# Editing a nanobody against a bacterial 8-oxo-dGTP diphosphatase

The surface this nanobody covered on a bacterial 8-oxo-dGTP diphosphatase combined a loop bearing aspartates and a tryptophan, a hydrophobic patch across several strands, and the acidic start of a helix.

Target sequence: MNTLVVTAALIAKGGRLLVAQRESKDDWGLYWEFPGGKMEEDEGPEECIKRELQEELGINVEIEGIRQAVFKRYKGFNILLLAYKCRIKDGIPRAVGCREVKWVKQEELKDLQMPPADEEIRERILQEGLWDLDVA

Starting nanobody: DVQLVESGGGLVQAGGSLGLSCAASGTSSSGMLVGWYRQAPGKQREMVATSTSNGKTVYADSAKGRFTISRDNAKNTVYLQMNSLKPEDTAVYYCNYNDEASEYVDNKYWGQGTQVTVSS

The predicted pose of the binder on its target:
Amino acid sequence: MNTLVVTAALIAKGGRLLVAQRESKDDWGLYWEFPGGKMEEDEGPEECIKRELQEELGINVEIEGIRQAVFKRYKGFNILLLAYKCRIKDGIPRAVGCREVKWVKQEELKDLQMPPADEEIRERILQEGLWDLDVA
Amino acid sequence: DVQLVESGGGLVQAGGSLGLSCAASGTSSSGMLVGWYRQAPGKQREMVATSTSNGKTVYADSAKGRFTISRDNAKNTVYLQMNSLKPEDTAVYYCNYNDEASEYVDNKYWGQGTQVTVSS
């Protein structure tokens, strides 16, 4: 049984968290997610996050540490989602590889429609508070 | 083998209503994101409505307030009720079943489509 590694970035600024909306044509179209993606062959998780954030949002980030690991069991395979606390080093987030980007407060985060793994990340953030992510 | 069969398409006057259904076999709707997409001539396929296995729904702006997605797990069937139809809703409508991890694993299924034509 294969376990796929997927990365996600938790980027907070000014009491808000960065989220991205999937394009209408894609799987999970118009659902909101934390930016990231599947780890490719010959890359590590940190390389994956940096690549994905550049591709999706046009930003360079500095990784500050891992905050969550979410394991999801599916029929025939598993997903290990690694959520990293990140800080923007360079650039302003733009919707390059997604439909929309948004800085959301904790109240708005509750109401976003997200895929199940992202929901699990959100639940922990809501329990712990956005404050921990906003502190460098 | 997974098969999705759409039905209920047809010609309807603007302002009318139409109900689509999608019968699935070879898979269960349990644990699946189900939905309806559409493609008009010369346009990219777009999401219309989706429903998660726990009942959450997402609608395109063009569908909000007019369309309702529902599912009957006992019949393994997904429905799209379309009200207040407009000529802009003219398209081929496709039923879609996705594994929750379909982005990472190619485990998604599409129907053959059903034509909806809305006349003025």

Nothing was measured in a lab: the structures were predicted, and every outcome was judged from the computed interface. Numbering runs sequentially along each chain, without an antibody scheme.

At the start, the binder's framework residues Y37, Q44 and M47 met the target loop around S24 to D26. CDR1 and CDR2 covered target W28 and Y31, while CDR3 reached from target D27 to the patch formed by V6, Y74, F77 and I79. Each candidate was compared with the parent sequence, meaning the best design up to that point.

## Candidate 1: L33F+V105Q

L33F in CDR1 with V105Q in CDR3 ranked far worse than the starting design. The phenylalanine kept leucine's contact with target W28 and added Y31, while the glutamine stayed against target F77. However, binder Y37 and M47 lost hydrogen bonds to target D26 and S24, respectively. The larger ring may have shifted the framework, or a polar amide may have suited F77 poorly.

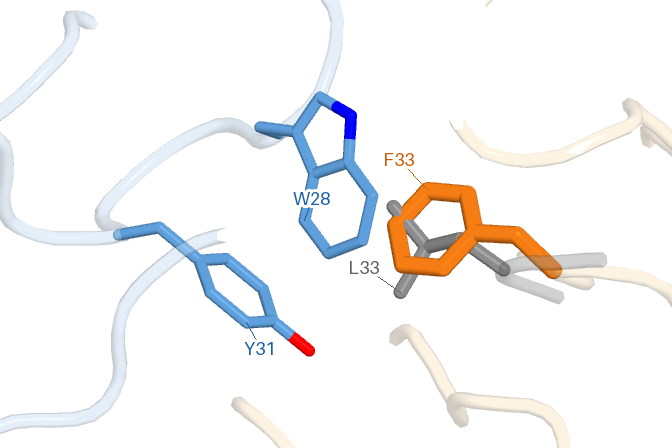
Binder L33F beside target W28 and Y31, with the old side chain gray, the new one orange and target residues blue. In every panel, a dashed line is a polar contact in that particular model; the text follows the consensus of the predictions, so the two can differ.

## Candidate 2: T50V+V105M

Pairing T50V in CDR2 with V105M in CDR3 also ranked far worse. Binder T50 had hydrogen-bonded to target Y31, and V105 had rested against target F77. Valine lacks threonine's hydroxyl, which could have mattered, but the variant could not be placed reliably enough to read its contacts.

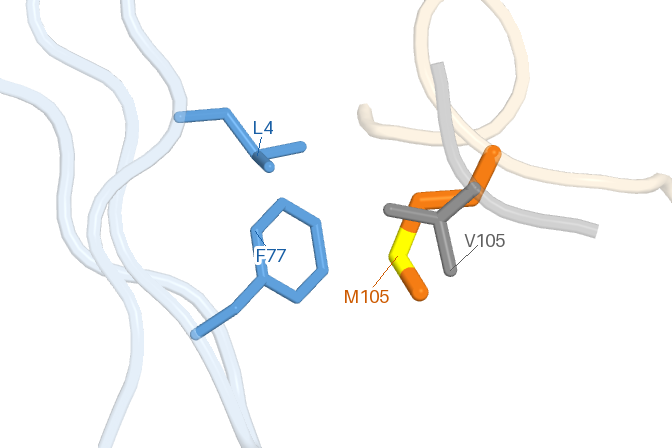
Binder V105M with target L4 and F77.

## Candidate 3: S102A+K108S

With the CDR3 edits S102A+K108S, the design ranked better and became the parent sequence. Binder position 102 moved from target D27 to F77, a reasonable neighbor for a methyl group. At 108, a hydrogen bond replaced the salt bridge to D27.

Binder Y37 gained a hydrogen bond to the target G29 backbone, and binder N98 reached D27, so the shorter side chain at 108 may have let the loop settle. Meanwhile, binder E103 met target P115 and lost its salt bridge to target R22. Neither edit was tested alone.

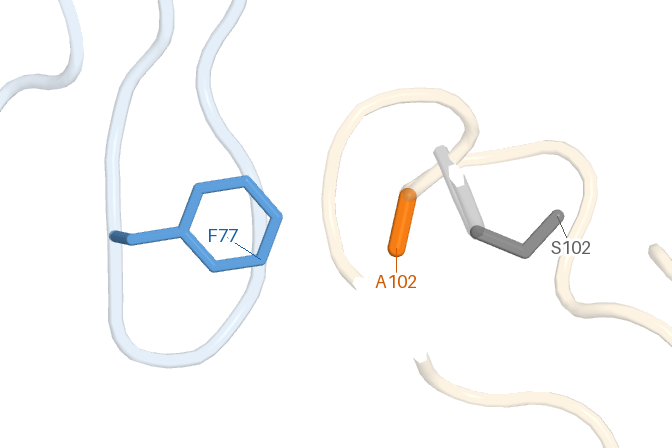
Binder S102A near target F77, with the old binder laid onto the new pose.

## Candidate 4: A102S+E103K

A102S+E103K, which restored a serine and reversed a charge in CDR3, ranked better, and both edits were carried forward. Binder E103 had hydrogen-bonded to the target A117 backbone but sat near the negative charge of D118. The lysine instead formed salt bridges with target E33 and D118 and lay against R22 and P115.

Binder S102 left target F77, returned to D27 and hydrogen-bonded to W28. Turning repulsion into attraction was a plausible source of the gain, although the serine may have shared in it.

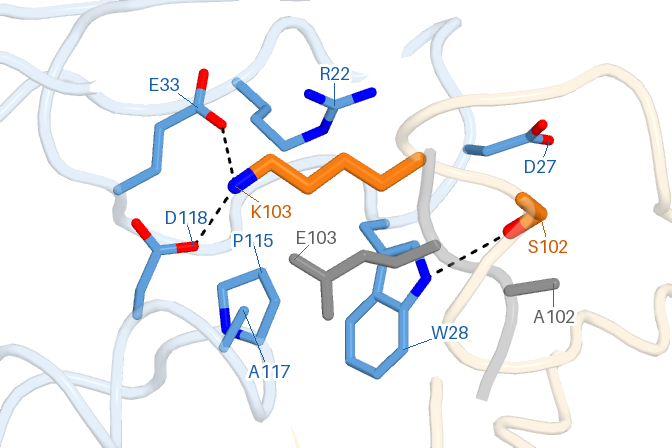
Binder A102S+E103K among target R22, D27, W28, E33, P115, A117 and D118.

## Candidate 5: L33F+S108R

Combining L33F in CDR1 with S108R in CDR3 made the ranking far worse. Phenylalanine touched target W28 and Y31, as leucine by now did, and arginine formed a salt bridge with target D27. Binder Y37 and M47 lost their contacts with target G29, and binder N98 left D27. Either bulkier residue might have unseated the loop.

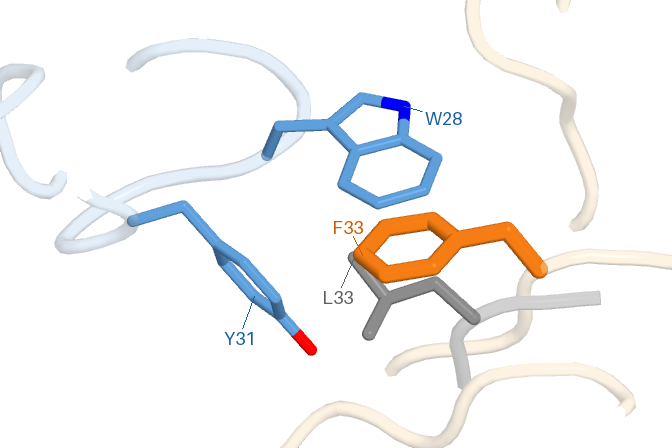
Binder L33F with target W28 and Y31.

## Candidate 6: L33I+S108P

At the same positions, L33I+S108P ranked worse. Isoleucine retained target W28 and Y31, whereas proline gave up serine's faint contact with target D27. Such a small change in contacts did not explain the result, though isoleucine's branching or proline's rigid backbone may have contributed.

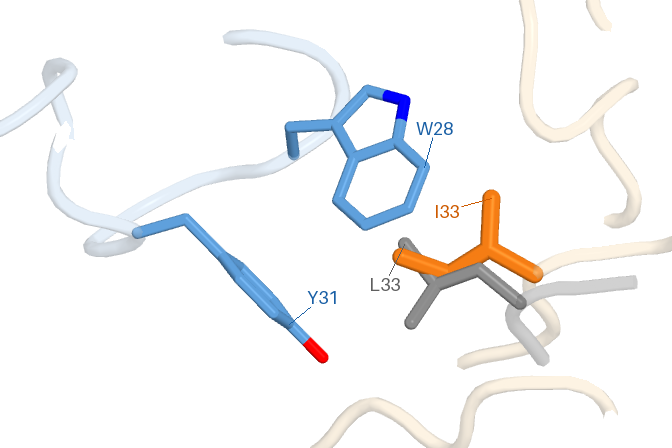
Binder L33I beside target W28 and Y31.

## Candidate 7: L33Y+K56Y

The candidate carrying L33Y in CDR1 and K56Y in CDR2 ranked worse. Binder Y33 kept target W28 but exchanged Y31 for P116. At 56, the salt bridge to target E119 disappeared, and tyrosine found no lasting partner. Binder N98 also left target D27, and binder K103 fitted less closely against target E33, so the cost could have come from several places.

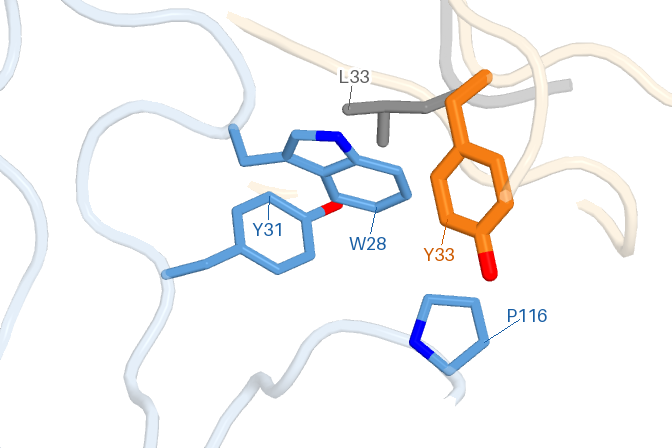
Binder L33Y with target W28, Y31 and P116.

## Candidate 8: D99Y

On its own, D99Y in CDR3 ranked worse. The aspartate had only grazed target W28. The tyrosine reached target F77, and binder A101 gained contact with target I79. These added hydrophobic contacts did not account for the decline; perhaps aspartate had supported the shape of CDR3.

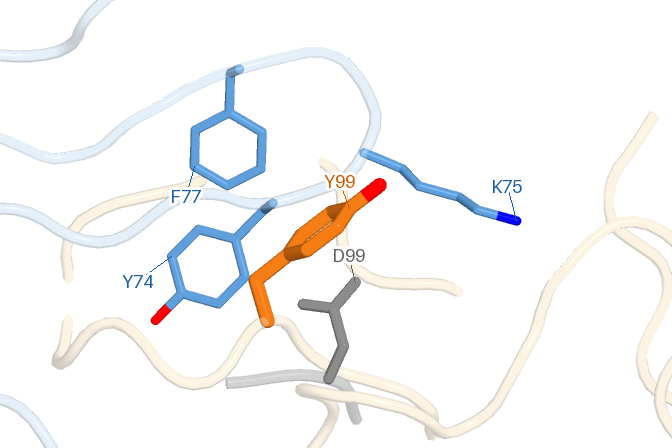
Binder D99Y near target Y74, K75 and F77.

## Candidate 9: L33N+E100R

A far worse ranking followed L33N in CDR1 plus E100R in CDR3. In the parent sequence, L33 lay against target W28 and Y31, while E100 touched target P116 and hydrogen-bonded to Y74 and the A117 backbone. The variant had no dependable placement, so lost hydrophobic contact and a poorly fitting arginine remained only possible explanations.

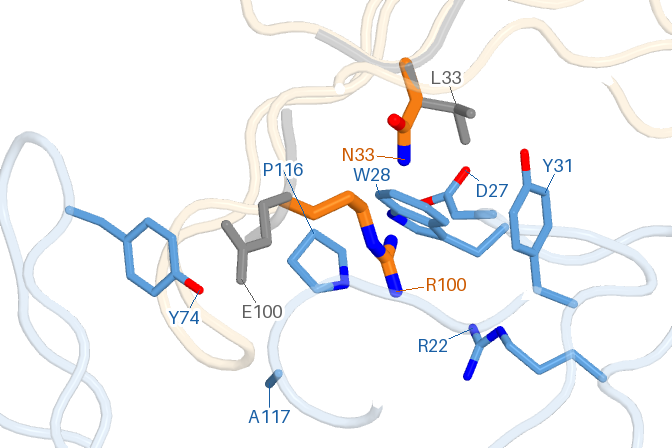
Binder L33N+E100R laid onto the earlier design's pose, with target residues including W28, Y31, Y74, P116 and A117.

## Candidate 10: Y104I+S108K

The CDR3 pair Y104I+S108K ranked far worse. Isoleucine kept tyrosine's contacts with target V6 and I79 and added L4 and K38, while lysine restored the salt bridge to target D27. In exchange, binder N98 lost D27, binder E100 lost target P116, and binder S102 lost its hydrogen bond to target W28. As in candidate 5, a long cation at 108 coincided with disturbed loop contacts, but removing the aromatic ring could also have been responsible.

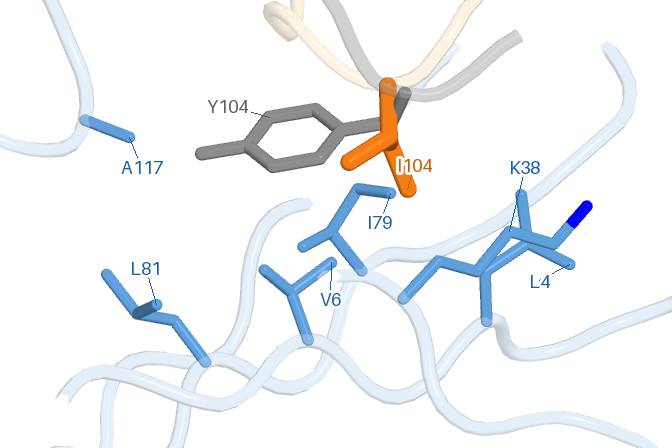
Binder Y104I among target L4, V6, K38, I79, L81 and A117.

## Candidate 11: N98L

N98L in CDR3 left the ranking about level and was not kept. Leucine touched target D27 just as asparagine had, and binder E100 gained a backbone hydrogen bond to target W28. The similar size of the two side chains may have mattered more than their polarity.

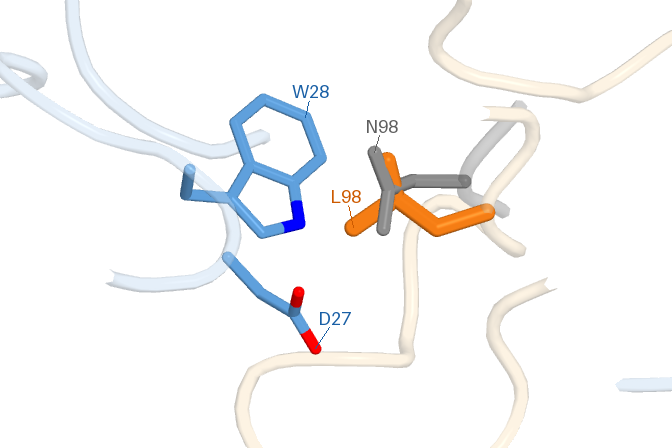
Binder N98L beside target D27 and W28.

## Candidate 12: T57P+S102R

Together, T57P in CDR2 and S102R in CDR3 ranked far worse. Neither residue at 57 made a stable target contact. Arginine at 102 merely brushed target W28, losing serine's hydrogen bond there and its contact with D27. Binder T50 also lost its hydrogen bond to target Y31, although binder N98 gained one to D27. Proline may have distorted CDR2, or arginine may have been too long for serine's place.

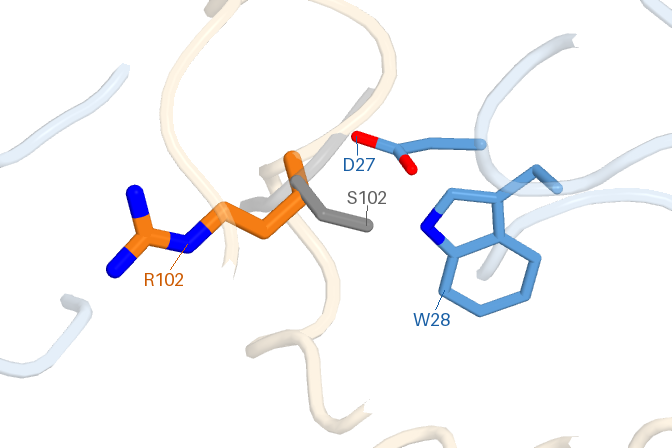
Binder S102R with target D27 and W28.

## Candidate 13: V58L

The single CDR2 edit V58L ranked better and entered the parent sequence. Valine had touched target Y31 and Q113, whereas leucine lay against L30 and Y31. Binder T57 gained a backbone hydrogen bond to Q113, while binder T52 lost contact with Y31. The extra carbon probably helped the side chain reach a more hydrophobic partner, leaving Q113 to a polar interaction.

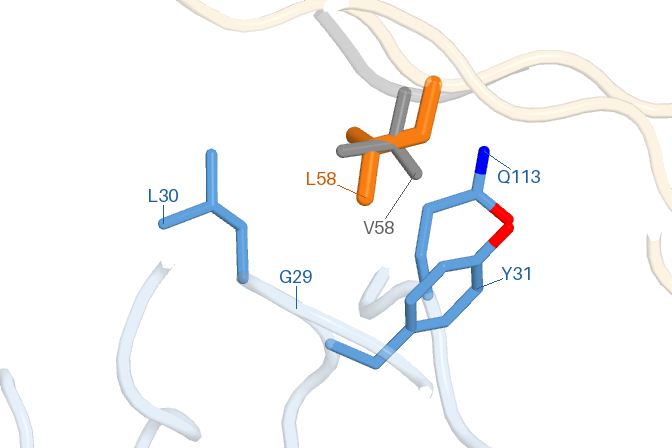
Binder V58L with target G29, L30, Y31 and Q113.

## Candidate 14: K56W+E100I

With K56W in CDR2 and E100I in CDR3, the design ranked far worse. Lysine had only skimmed target Q113 and E119, and tryptophan settled against Q113. Isoleucine kept glutamate's contacts with target Y74 and P116. The contacts offered no clear explanation, although both edits replaced a charged side chain with a hydrophobic one.

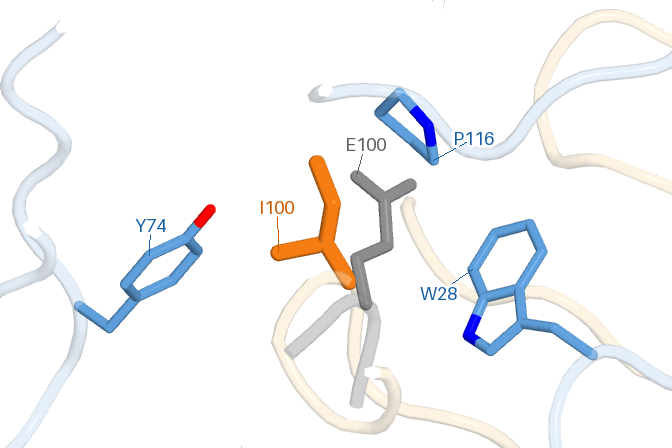
Binder E100I near target W28, Y74 and P116.

## Candidate 15: L33S+S102L

L33S in CDR1 alongside S102L in CDR3 ranked worse. The small serine at 33 kept target W28 but no longer reached Y31. Leucine at 102 abandoned target D27 and W28 for F77, which binder A101 stopped touching. Binder K56 regained its salt bridge to target E119 but also approached the positive R22. Thinner coverage of W28 and Y31 may have outweighed the gains.

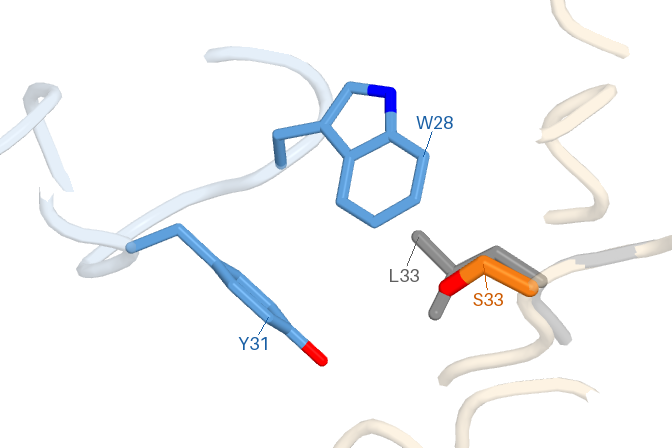
Binder L33S beside target W28 and Y31.

## The final design: V58L+E103K+K108S

Candidate 13 was the best overall. It ranked far better than the start, and its interface was predicted with confidence. Position 102 had returned to its original serine, leaving three net edits.

Final sequence: DVQLVESGGGLVQAGGSLGLSCAASGTSSSGMLVGWYRQAPGKQREMVATSTSNGKTLYADSAKGRFTISRDNAKNTVYLQMNSLKPEDTAVYYCNYNDEASKYVDNSYWGQGTQVTVSS

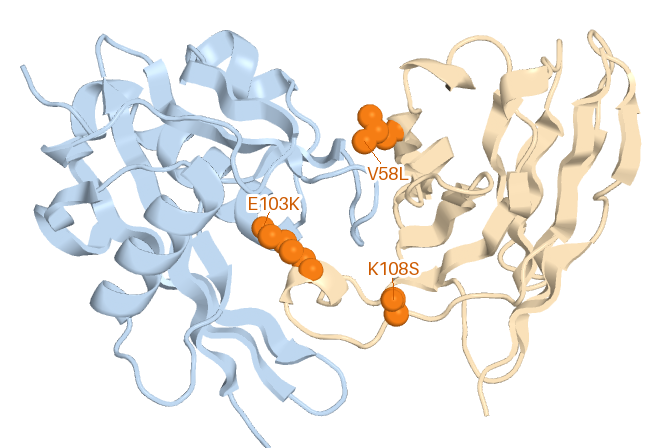
The final complex, with the target pale blue, the binder pale orange and the side chains changed by V58L+E103K+K108S as orange spheres.

## What this target wants from a binder

The predictions favored medium-sized aliphatic side chains over target W28, L30 and Y31. Leucine at binder 58 was the only improvement isolated by a single edit. Leucine also looked best at 33, although every replacement there came with a second edit. Beside them, binder T50 supplied a hydroxyl to Y31.

Along the target loop from S24 to G29, the favored design kept hydrogen bonds from binder Y37, R45 and M47, with small serines at 102 and 108. Binder 98 accepted either asparagine or leucine. Near target E33 and D118, the predictions favored lysine at binder 103, introduced together with S102. Binder A101, Y104 and V105 covered the hydrophobic strands, and binder E100 lay against target Y74 and P116.

The predictions argued against tyrosine at binder 99. From paired edits only, they also disfavored large residues at 102, long cations at 108, aromatics at 56, prolines at 57 or 108, and replacing T50, E100, Y104 or V105. An added salt bridge or hydrophobic contact was no guarantee of better predicted binding, particularly when existing contacts with the target loop were lost.